# Reading a nanobody interface on a SnoaL-like domain protein

The target is a SnoaL-like domain-containing protein from Streptomyces.

Target sequence: MTEHPTPLHTLYGRWLEDLWNGDPSVAAEIVSPDFVGHWPDHEVHGPDGLAAAVRETHAMFDGVSFTLAVGPLVDGDMVAGRWIGSGKSRQGTARFIGNDILRARDGLFTEYWVATVVLP

Starting nanobody, numbered sequentially along the chain: QVQLVESGGGLVQAGGSLKVSCAASGRTSSIVAMAWFRQAPGKEREFVSGISRMGFTLYADSVKGRFTISRDNTKNTVSLQMDSLKPEDTAVYYCAAKLKPKGSVDDPENIDYWGQGTQVTVSS

This is the structural model for those sequences.
């Protein structure tokens, strides 16, 4: 039984708390220069592309937050997590769920797959 | 600057469907979100739906389940598929573009550019 967070457990914590819930400019501390993020209909490249993606997500709402619901699960160089997201607006609170799958190398994430569903 | 051109409005019977589209041109790389608002005669302009470049969507409660917003990022086009239309949906529909990084897309004060609007009329 693992009693201490591994480096990848810690890195995923920064992925959610420092990047997605925090400051997009930290992207280069979390992902590699050759990072590729796979959304269903497009790709995001590098730390700058990721920072832009986070910034655009923040720009939809008067505040957005992502809370880890399951995981993170770590197996070798792969990390998976399931989150619940919420965004405040004049319409009330929008709710989202999503699954993250990430690959790491040398202490940085290099590849990302995301599936997201907007809740009614 | 950014220019927005709407198309696809018209007259439709209650229960029917209609699709409106909006093409953005100019400095489109600065757009962080696009949205549809509508305004019926004598009423305030109200939010209908919004979508980010990353595909996150937001809908007003009155249209959830009936309207679907979509975006083609390569052409900077946003579309609104309107199904199960009701007479209450009659309004001028305005395309909106948000460049500001803060504030919710459903607040018209956060919208940087507006189209000229397209009329949607739903007859009973």
């Amino acid at each position: 039984m693992t009693e201490h967070p591994t480096p990848l457990h810690t890195l995923y914590g920064r992925w959610l708390e420092d990047l997605w819930n925090g400051d997009p400019s930290v992207a280069a501390e979390i992902v590699s220069p050759d990072f590729v993020g796979h959304w269903p209909d497009h790709e995001v490249h590098g730390p700058d592309g990721l920072a832009a993606a986070v910034r655009e997500t923040h720009a939809m709402f008067d505040g957005v937050s992502f809370t880890l619901a399951v995981g993170p699960l770590v197996d070798g160089d792969m990390v998976a997590g399931r989150w619940i997201g919420s965004g405040k607006s004049r319409q009330g609170t929008a709710r989202f769920i999503g699954n993250d799958i990430l690959r790491a190398r040398d202490g940085l994430f290099t590849e990302y797959w995301v599936a997201t569903v907007v809740l009614p | 600057q950014v220019q927005l051109v709407e198309s696809g409005g018209g007259l439709v019977q209650a229960g029917g469907s209609l699709k409106v589209s909006c093409a953005a041109s100019g400095r489109t790389s600065s757009i962080v979100a696009m949205a549809w608002f509508r305004q019926a005669p004598g009423k305030e302009r109200e939010f209908v739906s919004g979508i980010s470049r990353m595909g996150f969507t937001l809908y007003a409660d009155s249209v959830k389940g009936r309207f679907t917003i979509s975006r083609d990022n390569t052409k900077n086009t946003v579309s609104l598929q309107m199904d199960s239309l009701k007479p209450e949906d009659t309004a001028v529909y305005y395309c909106a573009a948000k460049l500001k990084p803060k504030g919710s897309v459903d607040d018209p004060e956060n919208i940087d550019y507006w189209g000229q609007g397209t009329q949607v009329t739903v007859s009973s």

Every structure and every outcome described here is computed; none has been tested at the bench, so all of them are model-based predictions.

## The helix end at Met60 and nearby Asp62

What happens to the parent sequence when S52F in CDR2 and K98M in CDR3 are made together? The modelled interface deteriorates sharply, and the parent sequence stays as it was. There, the binder's Ser52 sits against the target's Met60, and the Lys98 side chain hydrogen-bonds to the backbone of Ala59. In the mutant, neither Phe52 nor Met98 can be placed reliably by the model. Methionine cannot replace lysine's charged hydrogen-bonding group, which may be part of the cost, but the two replacements cannot be separated.

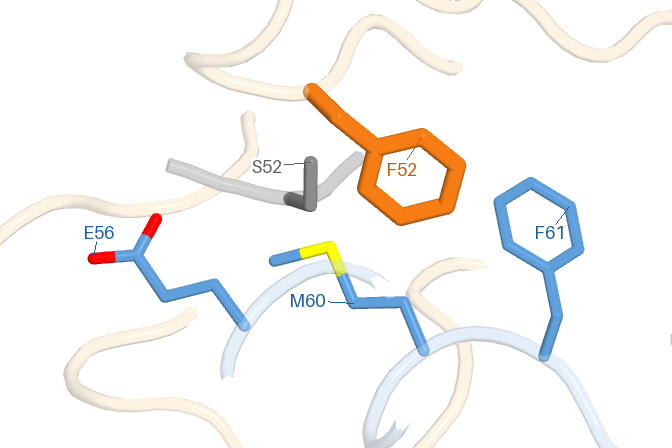
Close-up of S52F with target residues Glu56, Met60 and Phe61; the old side chain is gray, the new one orange and the target's residues blue. Here and below, any dashes link polar atoms that lie close in one sampled model; the text counts only contacts that most of the models share.

What does S104E, a single replacement in CDR3, do? Predicted binding is essentially unchanged, and the mutant is not carried forward. Ser104 touches the target's Phe61 and Ser89, and its backbone hydrogen-bonds to Asp62. Glu104 instead lies against Asp62, where two negative charges probably disfavor each other. Elsewhere the binder loses the backbone pairing of Val105 with Met60 and Asp106's contacts with Ser89, while Phe56 reaches Phe61, Asn73 bonds to His42 and Pro101 meets Arg55. These gains may offset the losses.

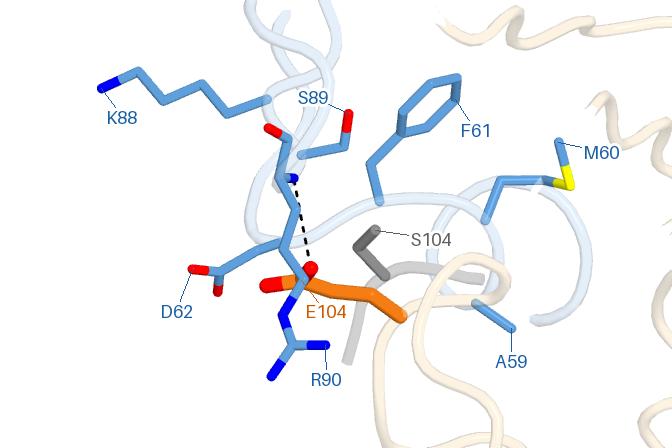
Close-up of S104E with the surrounding target residues, including Phe61, Asp62 and Ser89.

How does the parent sequence respond to F56M in CDR2 together with V105I in CDR3? This mutant is expected to be a stronger binder, and it becomes the new parent sequence. Phe56 lies on the target's Thr57, Phe96 and Thr116; Met56 keeps the first two and exchanges Thr116 for Phe61. Ile105 retains both the contact and the backbone pairing that Val105 makes with Met60. A slightly larger aliphatic side chain may fill that spot better, but the credit belongs to the pair.

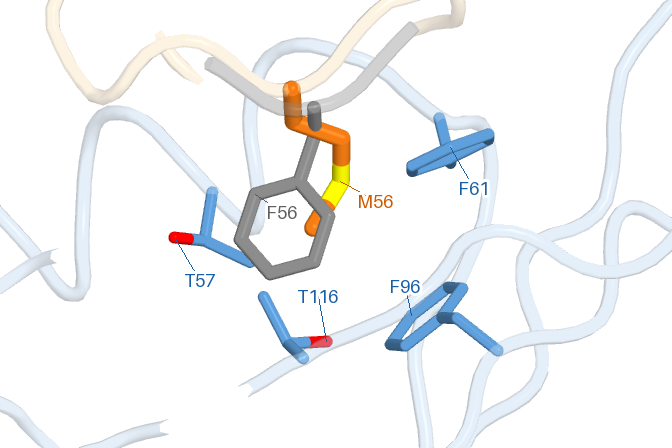
Close-up of F56M with target residues Thr57, Phe61, Phe96 and Thr116.

## The target's 89–91 loop and the CDR3 tip

Can a lysine stand in for the aspartate at CDR3 position 106, as in D106K? It is predicted to weaken binding greatly, so the parent sequence stands. Asp106 hydrogen-bonds to the target's Ser89 and Gln91 and to the backbone of Arg90 and Gln91, while touching all three residues. Lys106 keeps only a contact with Gln91, and Phe47 loses its own contact there. New contacts from Met56 and Leu58 to Met60 do not make up for this. The likely reason is charge: lysine, like the neighboring Arg90, is positive.

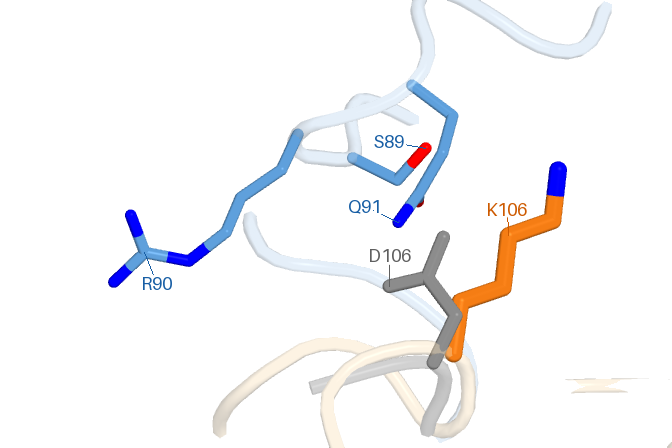
Close-up of D106K with target residues Ser89, Arg90 and Gln91.

What follows from I105F and P108R, both in CDR3? The mutant underperforms in silico by a wide margin and is dropped. Phe105 still touches the target's Met60, but the backbone pairing that Ile105 has with it is gone, and Met56 lets go of Phe61. Pro108 only grazes Arg90, and Arg108 finds no lasting partner on the target. The bulk of phenylalanine may disturb the fit at Met60, although the second replacement shares the blame.

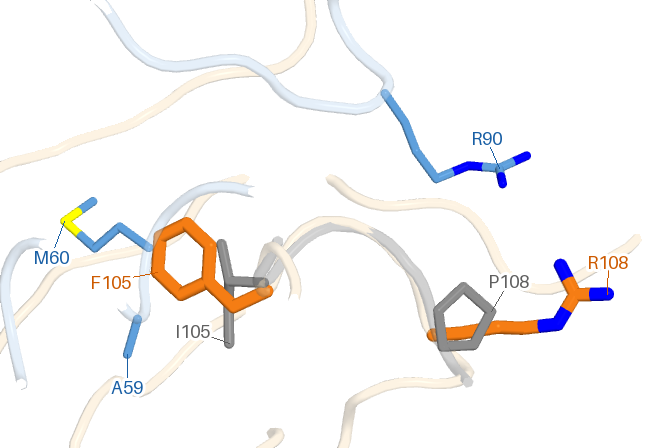
Close-up of I105F and P108R with target residues Ala59, Met60 and Arg90.

## CDR2 over Glu56 and the Trp39–His42 strand

Does it matter if M54L in CDR2 and K100M in CDR3 are introduced together? Yes: predicted binding is reduced, and the parent sequence is kept. Met54 rests on the target's Trp39, His42, Val44 and Ala53. Leu54 loses only Val44 and gains a hydrogen bond from its backbone to Glu56. Position 100 merely grazes Ala59 before and after. These contacts do not explain the decline.

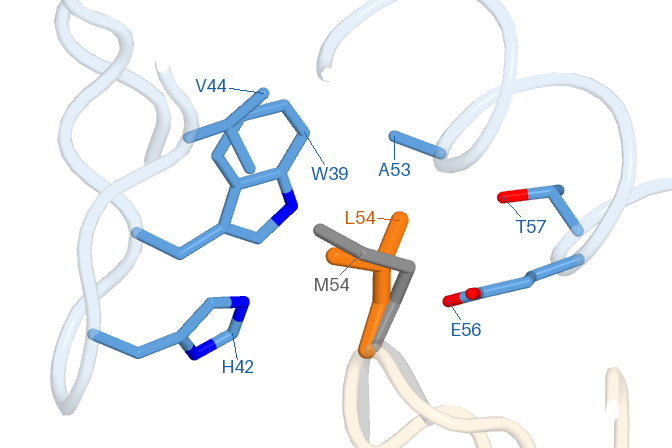
Close-up of M54L with target residues Trp39, His42, Val44, Ala53, Glu56 and Thr57.

What if the arginine at CDR2 position 53 becomes asparagine, R53N? The mutant performs about as well as the parent sequence in silico, which is therefore retained. Arg53 forms a salt bridge with the target's Glu56. Asn53 has no charge to offer, yet it still touches Glu56 and hydrogen-bonds to it. That polar contact may be enough to compensate.

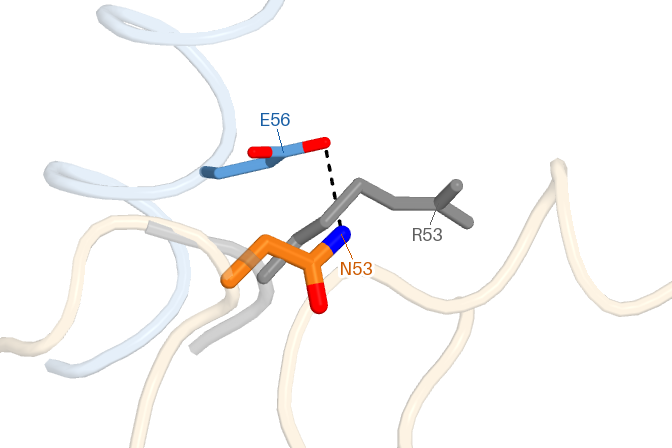
Close-up of R53N with target residue Glu56.

And M54N, a polar replacement at CDR2 position 54? The modelled interface improves, and this mutant becomes the parent sequence. Asn54 gives up the contacts that Met54 makes with Trp39, His42, Val44 and Ala53. In return, its side chain hydrogen-bonds to the backbone of Ala53 and to Thr57, and its backbone bonds to Glu56. Nearby, Ser52 now reaches Glu56, and Met56 trades Thr57 for Met60. The side chain's polarity, which methionine lacks, probably accounts for the gain.

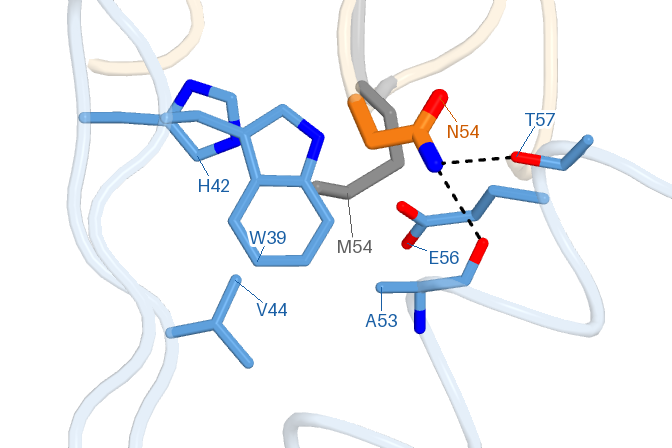
Close-up of M54N with target residues Trp39, His42, Val44, Ala53, Glu56 and Thr57.

What do N54Y in CDR2 and P108R in CDR3 do as a pair? They are expected to give a weaker binder, and the parent sequence remains. Tyr54 spreads over the target's Trp39, His42, Val44, Ala53 and Glu56, but every hydrogen bond made by Asn54 disappears. Arg108 again lacks a steady contact, where Pro108 grazes Arg90. Broad aromatic contact apparently does not repay the lost hydrogen bonds, though Arg108 may contribute.

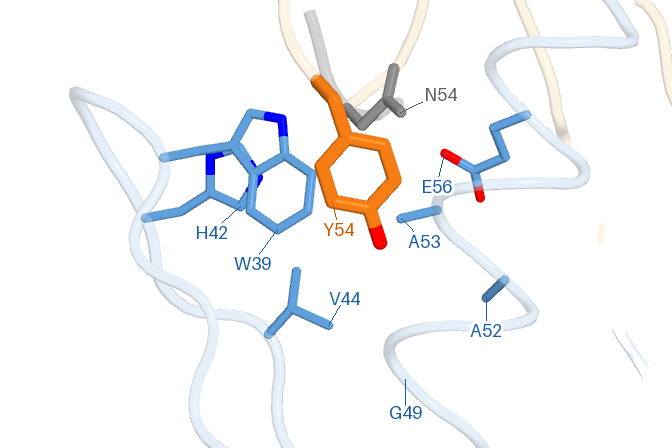
Close-up of N54Y with surrounding target residues, including Trp39, His42, Ala53 and Glu56.

## CDR1 on the helix, CDR3 beside Arg90

What is the effect of V32L in CDR1 combined with D107N in CDR3? The mutant outperforms the parent sequence in silico and takes its place. Val32 touches the target's Ala59; the larger Leu32 touches Glu56 as well. Asn107 still lies on Arg90 but loses the salt bridge that Asp107 makes. Met56 regains Thr57, while Ser104 now touches Asp62 instead of bonding to it through its backbone. Leucine's extra size may help, but the pair leaves each share unknown.

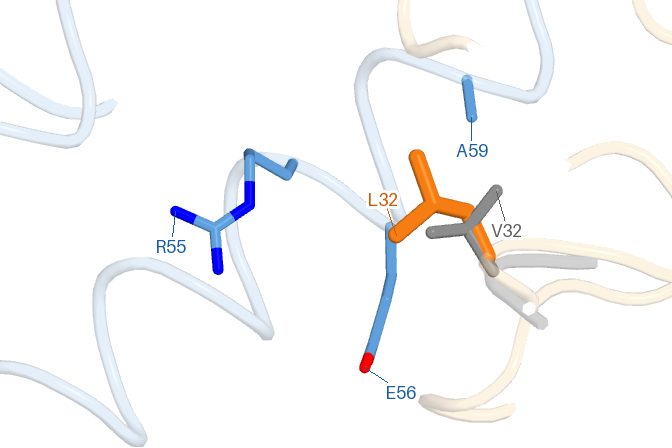
Close-up of V32L with target residues Arg55, Glu56 and Ala59.

How does the interface take L58V in CDR2 with D106R in CDR3? It deteriorates badly in the model, and the parent sequence is unchanged. Val58 moves from the target's Gln91 to Phe61. Arg106 still touches Ser89 and Gln91, but all of Asp106's hydrogen bonds are gone. Phe47 loses Gln91 and Asn107 loses Arg90, despite new hydrogen bonds from Ser104 to the Met60 backbone and to Asp62. Placing a positive side chain near Arg90 is a plausible cause, though not an isolated one.

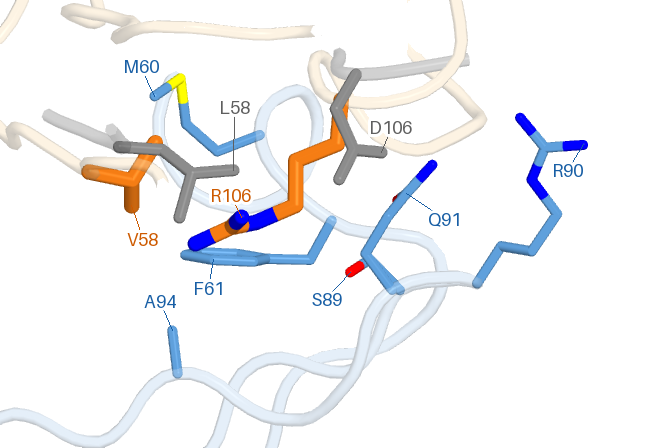
Close-up of D106R and L58V with target residues including Phe61, Ser89, Arg90 and Gln91.

What if L58V is paired instead with K98V in CDR3? Predicted binding is about the same, so the mutant is not adopted. Val58 leaves the target's Gln91 for Met60 and Phe61, and Val98 only skims Ala59, without the hydrogen bond Lys98 makes to its backbone. Met56 loses Met60 and Asp106 loses its bond to Gln91, but Pro101 meets Ala59 and Ser104 hydrogen-bonds to Asp62. The new contacts may balance the lost ones.

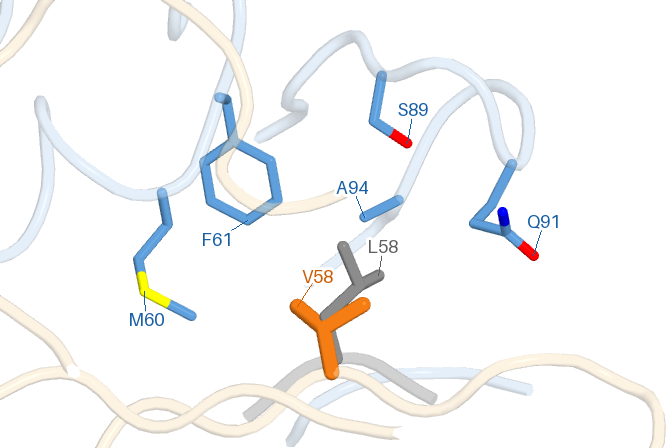
Close-up of L58V with target residues including Met60, Phe61 and Gln91.

## Along the helix from Glu56 to Met60

Can L32D in CDR1 and N54S in CDR2 be accommodated together? The pair is predicted to weaken binding severely, and the parent sequence holds. Asp32 gains a salt bridge with the target's Arg55 but loses Ala59 and sits close to Glu56, which is also negative. Ser54 keeps a backbone hydrogen bond to Glu56 and adds one to His42, but lacks Asn54's side-chain bonds to the Ala53 backbone and Thr57. New bonds from Ser104 to Asp62 do not rescue the mutant. Charge repulsion at Glu56 may contribute; the split is unknown.

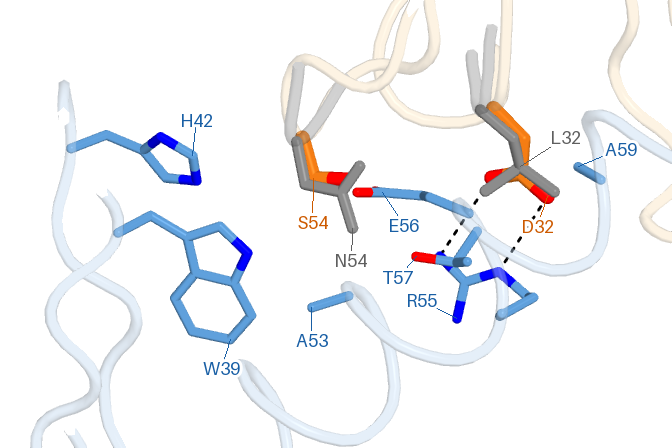
Close-up of N54S and L32D with target residues including Ala53, Arg55, Glu56 and Thr57.

What about R53G in CDR2 with I105T in CDR3? Predicted binding is reduced, and the mutant goes no further. Gly53 has no side chain with which to keep the salt bridge to the target's Glu56, and it hardly reaches that residue. Thr105 preserves the pairing and contact with Met60 and adds a hydrogen bond to the Ala59 backbone. Met56, however, loses Met60. The missing side chain at position 53 is one likely cause.

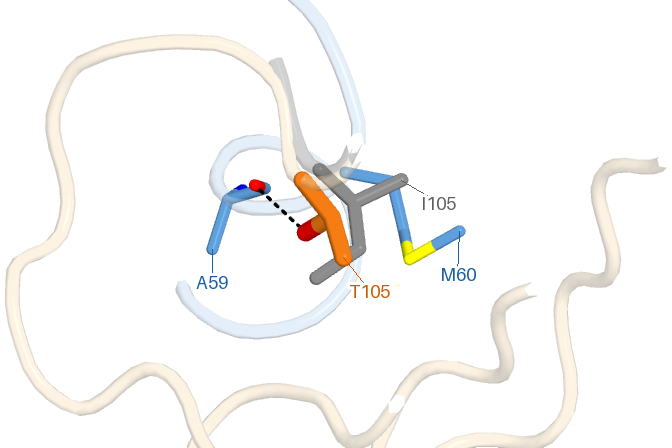
Close-up of I105T with target residues Ala59 and Met60.

Is there an effect from G50S in CDR2? The modelled interface holds level, and the parent sequence is retained. Position 50 makes only a glancing contact with the target's Met60 either way. Leu58 gains Met60 and Phe61, while Asp106 loses its hydrogen bond to Gln91. So small a side chain at the margin probably changes little.

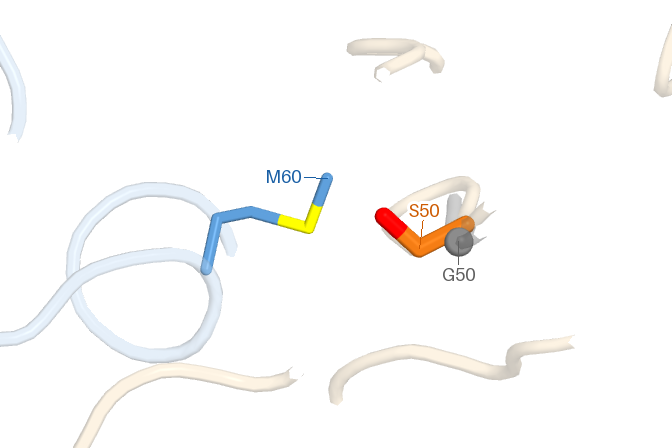
Close-up of G50S with target residue Met60.

What do two large rings bring to CDR3, with S104H and I105W? The mutant is expected to be a much weaker binder, and it is rejected. Ser104 touches the target's Phe61, Asp62 and Ser89, and Ile105 pairs with and covers Met60. The model cannot place His104 or Trp105 with confidence, so their new contacts are unknown. Both are much bulkier than what they replace, which may be the problem.

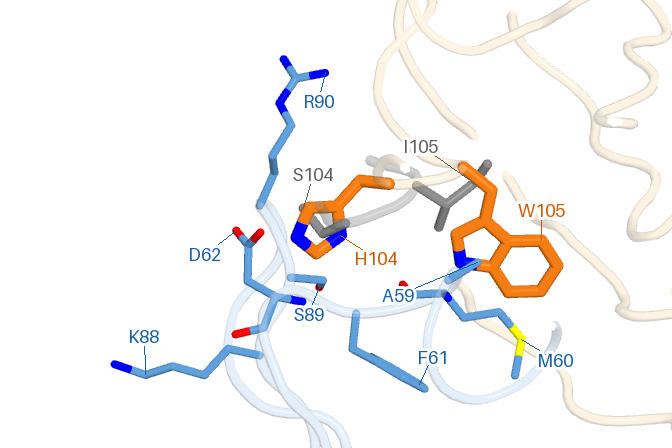
Close-up of S104H and I105W with surrounding target residues, including Met60, Phe61 and Asp62.

Finally, what does Y59T do at the edge of CDR2? Predicted binding is unchanged, and the mutant does not displace the parent sequence. Tyr59 only brushes the target's Gln91, and Thr59 has no steady contact. Leu32 loses Glu56 and Met56 loses Thr57, with no visible penalty. A side chain that contributes so little can probably be exchanged cheaply.

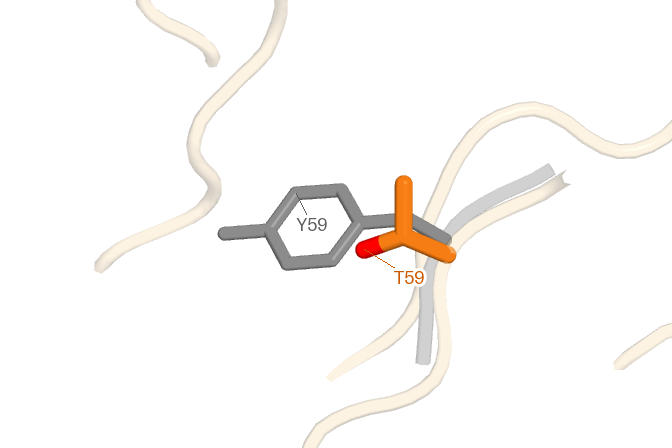
Close-up of Y59T, where no target residue is close enough to be drawn.

## The final design

The overall best is the mutant that introduced V32L and D107N, which also carries F56M, V105I and M54N. It is predicted to bind far more strongly than the starting nanobody.

Final sequence: QVQLVESGGGLVQAGGSLKVSCAASGRTSSILAMAWFRQAPGKEREFVSGISRNGMTLYADSVKGRFTISRDNTKNTVSLQMDSLKPEDTAVYYCAAKLKPKGSIDNPENIDYWGQGTQVTVSS

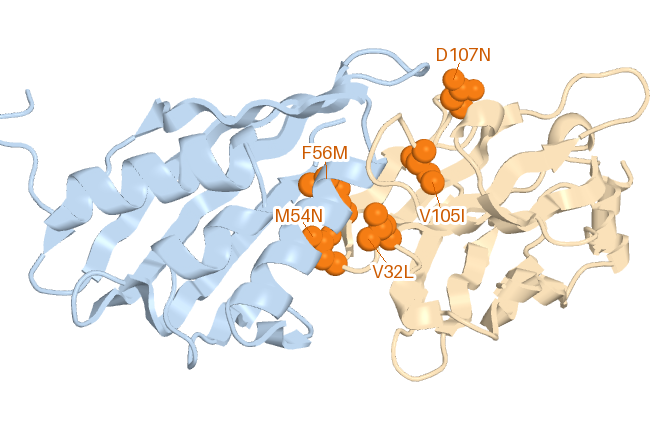
The whole final complex, with the target pale blue, the binder pale orange and the side chains that differ from the start shown as orange spheres.

## What this target wants from a binder

The predictions favor an acidic residue at position 106, facing the Ser89–Gln91 loop. Lysine alone is very costly there, and arginine fares as badly in a pair. Keep positive charge away from Arg90 at this position.

Position 54 favors asparagine, whose side chain hydrogen-bonds to the Ala53 backbone and Thr57. Methionine is predicted to be weaker; leucine, tyrosine and serine also fall short, though each was tried alongside another replacement.

Against Met60, position 105 suits a medium-sized aliphatic residue, valine or isoleucine. Phenylalanine and tryptophan both appear in much weaker pairs, so large aromatics look risky. Threonine remains unresolved.

Leucine at 32 and methionine at 56 belong to improved pairs, which supports hydrophobic side chains there without proving either one's share. An acidic residue at 32, near Glu56, is a doubtful choice. At 107, asparagine is compatible with a better design even without the salt bridge to Arg90.

Other positions look more forgiving. Arginine or asparagine serves at 53, where a polar partner for Glu56 seems sufficient, while glycine is suspect. Glutamate at 104, serine at 50 and threonine at 59 change little, and valines at 58 and 98 are tolerated together. Phenylalanine at 52 and arginine at 108 appear only in weaker pairs, so neither has support.